Designing a minibinder against a bacterial DUF433 domain-containing protein

Target sequence: MRSRREKVSAPAWARHLTARADVCSGQLCAKGTRVPVAVILDSLAEGASERELLRSYPSLKPVHVRAAIAYAAHLVREEEVVPLVGRADKARREPSRRAG

Starting binder, 91 residues: SPPDLEAMSPLQLMRYRGELVRRGSGQEAALDAVRDELERRLRRHSTREIEAGVALLRERIASGELFPDVAEWYRHIAEVAEEVLAERRAA

The predicted pose of the binder on its target:
């Protein structure tokens, strides 16, 4: 019988990230560093390996890279939840007039 | 010059708002502009659509499975949406 693999929760990943007004203008960064999550994700998208990324940013740890990826995956899943506040759809130009 | 809020995705808009909040005082006009843009987007929907969306946001918040910043984004959207609903009921 296979045991169920426990999923690391979003709050657990969040402990490795931070957004501080005095660090990176409040951007989400790897905790304890000045490295933005966006920089981590952009580097990976451009083909950098985790090893290369850690070498380029000595303050980063493997858990930071994984937390950045987990955050991006979380945002992709949650985009489906917020259609109420989506941008105007260019393919659907309905002027919905509601009492407001 | 102020950023183009209409061009922002929901995630971009809420991330921008979060940055304003963390900067603290002095950001009131920018925060008002974000709220106005949220209201404009919400008003495209029927009352029933807004009610269903709020229920979904509240369910997601209650799950305990959101990153803290996303949970705060959802709370704010729900707050603005509930104000739109209240205005419609009062009219």
């Amino acid at each position: 019988m296979r045991s169920r693999r426990e999923k690391v929760s979003a709050p657990a990943w969040a402990r490795h990230l931070t957004a501080r007004a005095d660090v990176c203008s409040g951007q989400l960064c790897a905790k304890g560093t000045r490295v933005p999550v966006a920089v981590i994700l952009d580097s990976l998208a451009e083909g950098a390996s985790e090893r290369e990324l850690l070498r380029s940013y000595p303050s980063l740890k493997p858990v930071h890279v994984r937390a950045a990826i987990a955050y991006a995956a979380h945002l992709v899943r949650e985009e489906e939840v917020v259609p109420l506040v989506g941008r105007a759809d260019k393919a659907r130009r309905e002027p919905s007039r509601r009492a407001g | 010059s102020p950023p183009d809020l209409e061009a922002m995705s929901p995630l971009q808009l809420m991330r921008y708002r979060g940055e304003l909040v963390r900067r603290g005082s002095g950001q009131e006009a920018a925060l008002d502009a974000v709220r106005d843009e949220l209201e404009r987007r919400l008003r495209r929907h029927s009352t029933r659509e807004i009610e269903a969306g709020v229920a979904l946001l509240r369910e997601r918040i209650a799950s305990g499975e959101l990153f803290p910043d996303v949970a705060e984004w959802y709370r704010h959207i729900a707050e603005v949406a509930e104000e739109v609903l209240a205005e419609r009921r009062a009219a």

The site on this DUF433 protein includes a largely hydrophobic pocket lined by target A10, W13, A14, A70, Y71 and H74. Further along the target come L75, the acidic E78 and E79, and a mostly nonpolar stretch from V81 to G86. Target loop residues around A19 and G26 offer another patch. All structures and binding outcomes here are computed, not measured.

The first design carries R22T. Predicted verdict: gain. In binder helix 1, arginine rests against target A19 and hydrogen-bonds to the G26 backbone. Threonine gives up that bond but fits against target A19, R20 and G26, while binder E19 reaches target Q27. A shorter side chain may let the helix settle closer. R22T is kept.

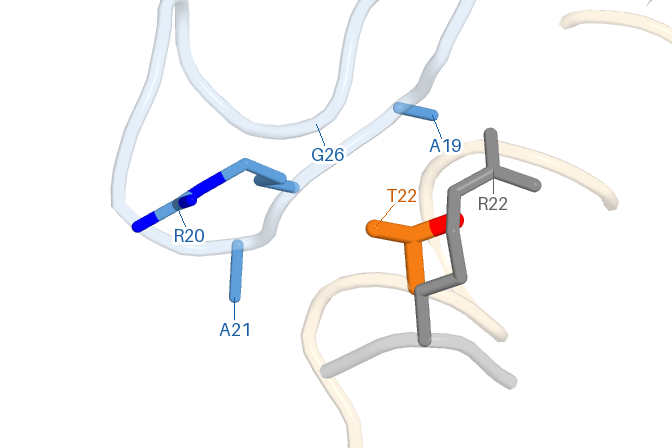
R22T, with the old side chain in gray, the new in orange, and target A19, R20, A21 and G26 in blue. Throughout, dashed lines are the polar contacts of just the one model drawn; only those that persist from model to model count as bonds in the text.

Taken alone, the F67Y variant is predicted to bind far less tightly than the running best. This binder loop phenylalanine fills the hydrophobic pocket, and its backbone hydrogen-bonds to target H74. With tyrosine, no reliable complex emerges. The pocket may lack room or a partner for the added hydroxyl.

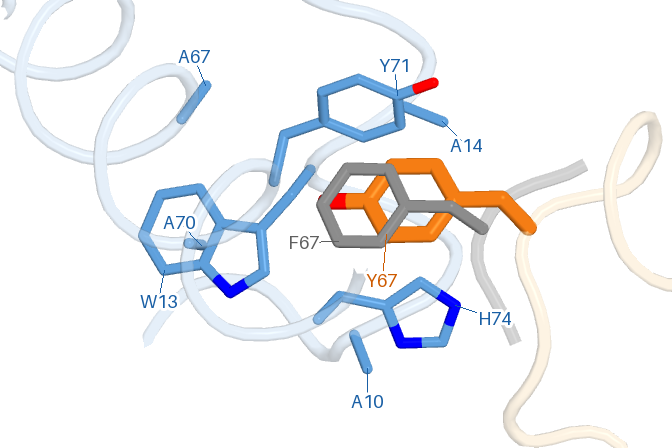
F67Y among target A10, W13, A14, A67, A70, Y71 and H74.

If the binder takes on Y74K, its predicted engagement with the target is enhanced. The helix 4 tyrosine hydrogen-bonds to both the side chain and backbone of target E78. Lysine keeps the backbone bond and forms a salt bridge, and binder V70 also meets that glutamate. Pairing opposite charges plausibly outweighs the lost contact with target V81. Y74K is carried forward.

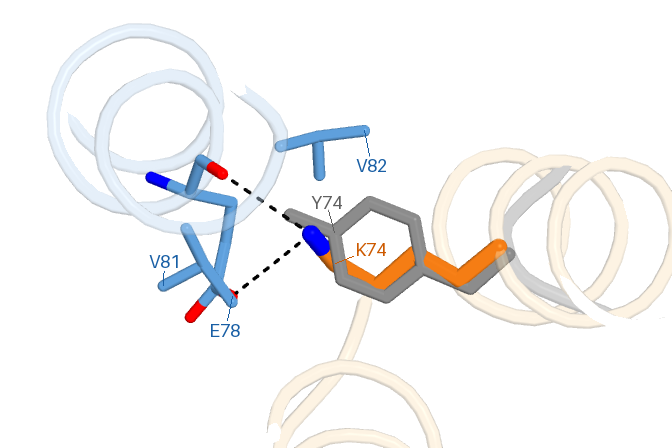
Y74K beside target E78, V81 and V82.

S9R+P68V — predicted call: far worse. Binder S9, in a loop, only grazes target R87, while P68 in helix 4 lies against target A14. The variant cannot be placed with confidence. Losing a rigid proline might unsettle neighbouring binder F67, but the two swaps cannot be separated.

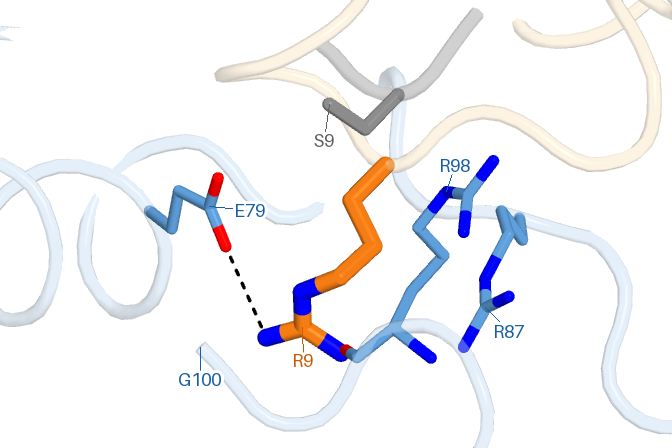
S9R with target E79, R87, R98 and G100.

Next comes V54A. Predicted verdict: neutral. Both valine and alanine at this helix 3 position only brush target L84, so the trimming probably costs little. Binder L56 gains contact with target V82, but the running best stays as it is.

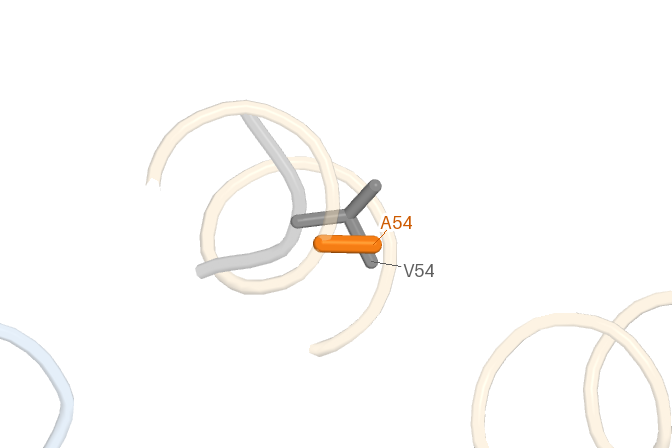
V54A, with no target residue near enough to draw.

The E65K+D69E variant is expected to bind far less tightly than the running best. Binder loop position 65 stays at the fringe, near target P11, despite its reversed charge. In helix 4, D69 contacts and hydrogen-bonds to target Y71, whereas the longer glutamate hardly meets it. That loss is a plausible cause, though neither swap is isolated. A new bond from binder R44 to the target L84 backbone does not compensate.

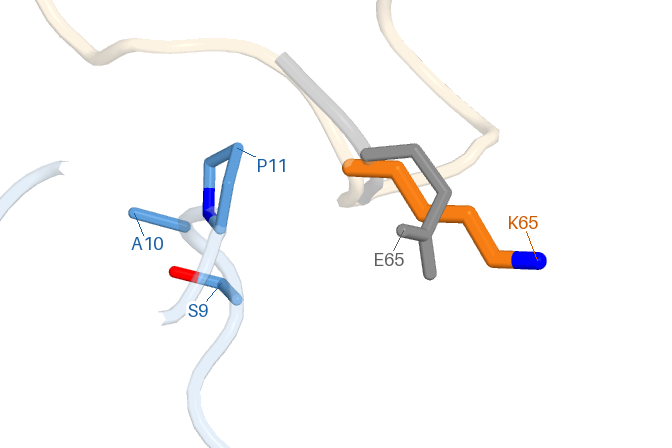
E65K near target S9, A10 and P11.

If the binder takes on L11F+E19D, its predicted engagement is impaired. Both swaps sit in helix 1. Phenylalanine keeps leucine's contact with target L75, and binder P10 gains target E79. The shorter aspartate, however, largely withdraws from target G26 and Q27. Either lost reach or added bulk could be responsible.

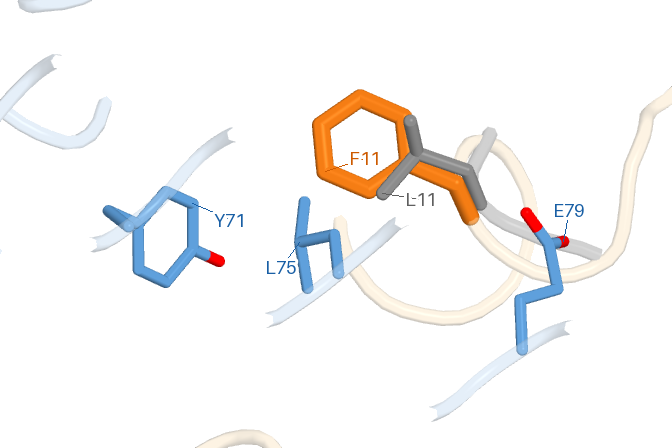
L11F beside target Y71, L75 and E79.

R44I+E49Y — predicted call: about the same. In binder helix 2, isoleucine cannot replace arginine's hydrogen bonds to the backbone of target G86 and R87. In helix 3, tyrosine leans on target L84, which glutamate only skimmed. Binder M14 also loses target L75, and binder K74 its bond to the target E78 backbone. The gain and losses may cancel, and neither swap is kept.

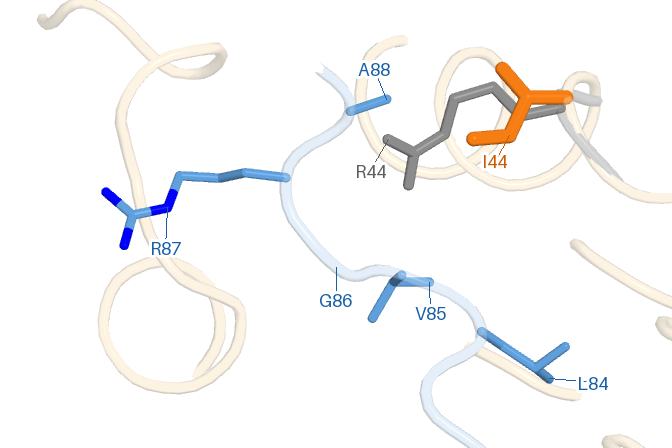
R44I alongside target L84 through A88.

The next design carries L11I+G18A. Predicted verdict: gain. In binder helix 1, isoleucine holds target L75 and adds E79, which binder P10 now touches too. Position 18 has no lasting target contact before or after, although alanine generally favors a helix more than glycine does. Better fit, a steadier helix or both could explain the result. Both swaps join the running best.

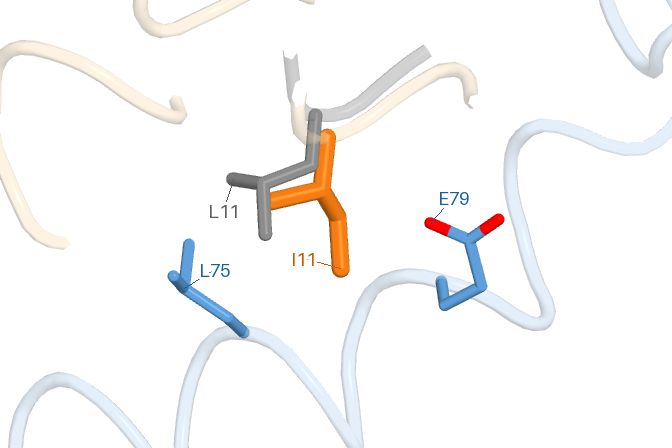
L11I beside target L75 and E79.

On its own, F67E is predicted to bind far less tightly than the running best. The binder loop loses the ring that sits among target W13, Y71 and their neighbours, and no dependable binding arrangement remains. Burying a carboxylate in that nonpolar pocket is probably costly.

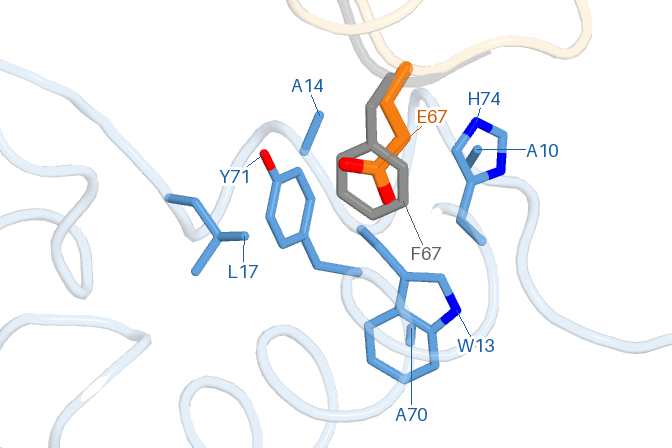
F67E laid onto the earlier design's pose, among target residues including W13, Y71 and H74.

If the binder takes on V70I, its engagement is expected to be impaired. This helix 4 valine contacts target H74 and E78, and isoleucine adds L75. Yet target H74 loses both its contact with binder L66 and its hydrogen bond to the binder F67 backbone. The extra carbon may nudge that loop out of place.

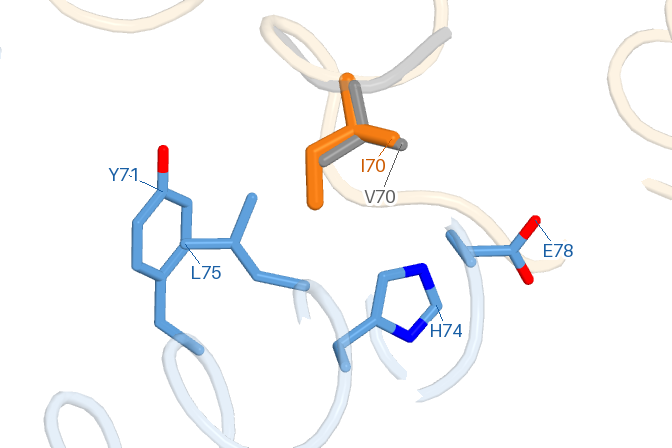
V70I with target Y71, H74, L75 and E78.

P10L+R60H — predicted call: far worse. Binder P10 in helix 1 nestles against target E79, V85 and G86, while R60 in helix 3 forms a salt bridge with target E78 and touches V81. The variant has no convincing placement. Histidine, shorter and mostly uncharged, is unlikely to sustain the bridge, but losing the proline may matter too.

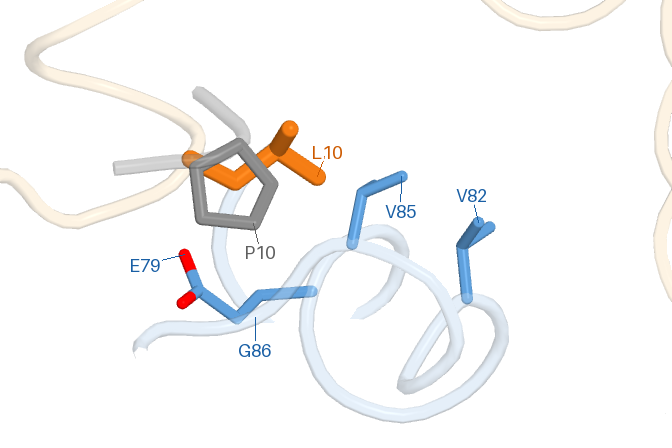
P10L near target E79, V82, V85 and G86.

Next comes R41M. Predicted verdict: neutral. The helix 2 arginine lies along target V85 to R87 and hydrogen-bonds to the V85 backbone. Methionine loses that bond and contacts target V85, D89 and K90. The backbones of binder L5 and M8 gain bonds to target K90, while binder A7 and R44 lose theirs to target R87 and G86. This looks like an even trade, and R41 stays.

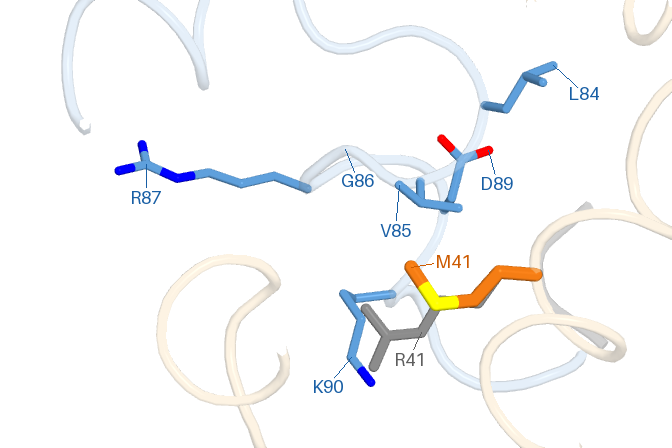
R41M with target L84 through R87, D89 and K90.

Taken alone, the K74R variant is predicted to bind less tightly than the running best. Arginine in helix 4 preserves the salt bridge and backbone bond to target E78 and adds contact with V81. Meanwhile binder R60 loses target V81, and binder P10 loses target E79. The larger charged group may crowd R60.

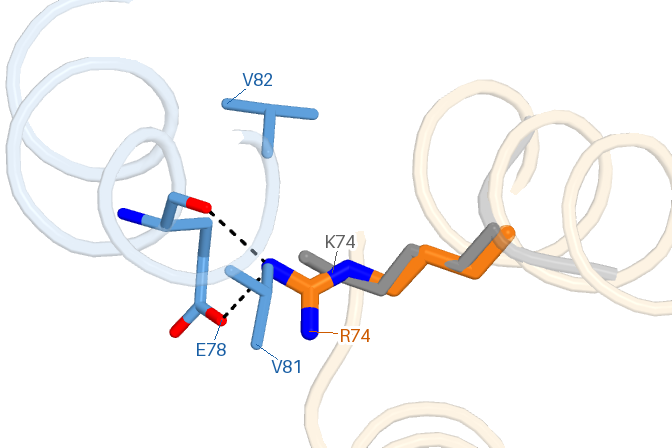
K74R beside target E78, V81 and V82.

If the binder takes on L66H+F67Q, its predicted engagement is severely impaired. Binder L66 covers target H74 and E78, next to F67 in the pocket. With both loop residues polar, no trustworthy complex is found. The earlier swaps at 67 suggest that losing phenylalanine could suffice, though the share of L66H is unknown.

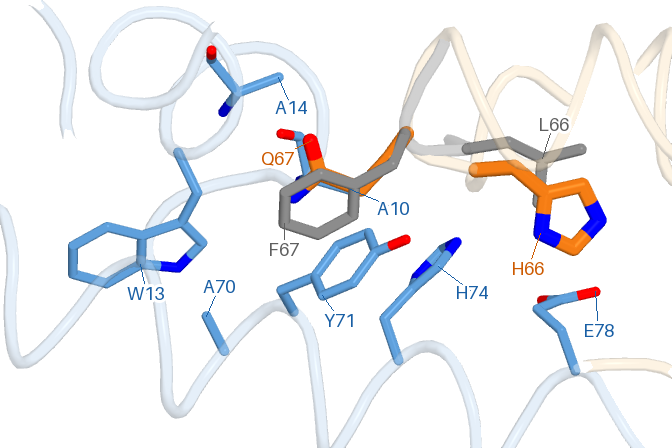
L66H+F67Q laid onto the earlier design's pose, with target residues including W13, Y71, H74 and E78.

R60N — predicted call: far worse. Short, neutral asparagine in helix 3 loses the salt bridge to target E78 and the contact with V81. Binder E65 and F67 gain target P11 and L17, but binder E19 and T22 lose contacts on the target's loop patch. Arginine may therefore help orient the whole binder.

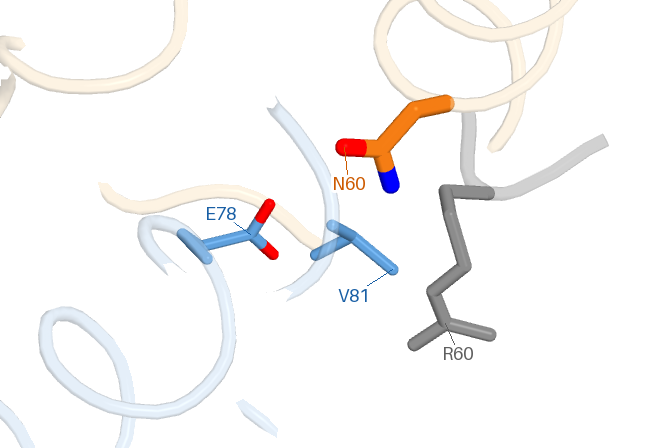
R60N beside target E78 and V81.

The next design carries R15Y+F67Y. Predicted verdict: a large loss. Binder R15 in helix 1 only skirts target G26 to L28 and Y71, while F67 occupies the pocket. The variant's placement is unresolved, as with F67Y alone, so R15Y offers no evident rescue.

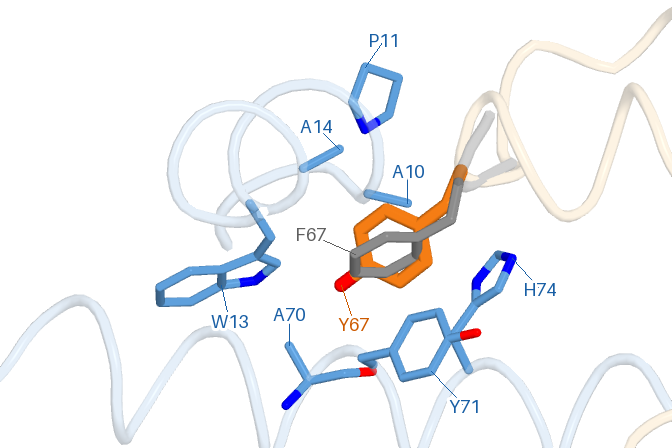
F67Y laid onto the earlier design's pose, among target residues including W13, Y71 and H74.

The best design overall carries L11I+G18A+R22T+Y74K and is predicted to bind far better than the start.

Its sequence: SPPDLEAMSPIQLMRYRAELVTRGSGQEAALDAVRDELERRLRRHSTREIEAGVALLRERIASGELFPDVAEWKRHIAEVAEEVLAERRAA

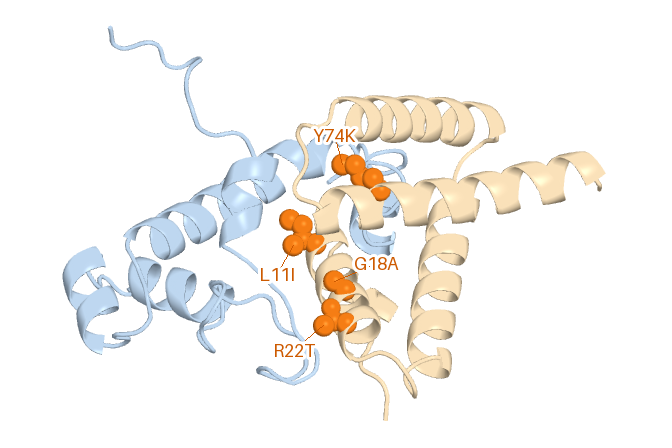
The final complex, with the target pale blue, the binder pale orange and the side chains that differ from the start as orange spheres.

The predictions favor, above all, phenylalanine at binder position 67 for the pocket around target W13 and Y71, and arginine at 60 for target E78. Lysine at binder 74 pairs with the same glutamate and is preferred to tyrosine or arginine. They also favor compact side chains, valine at 70 and threonine at 22, and the combination of isoleucine at 11 with alanine at 18. Binder L38, L42 and I77 provide an untested nonpolar surface for target V85.

Binder positions 41 and 54, and 44 and 49 as a pair, tolerate the swaps tried without predicted benefit. Binder P10, E19, L66, P68 and D69 seem worth keeping, though that evidence comes only from paired swaps. The predictions argue against polar groups at 67, even one hydroxyl, against short neutral residues at 60, and against extra bulk at 70 that gains a contact at its neighbours' expense.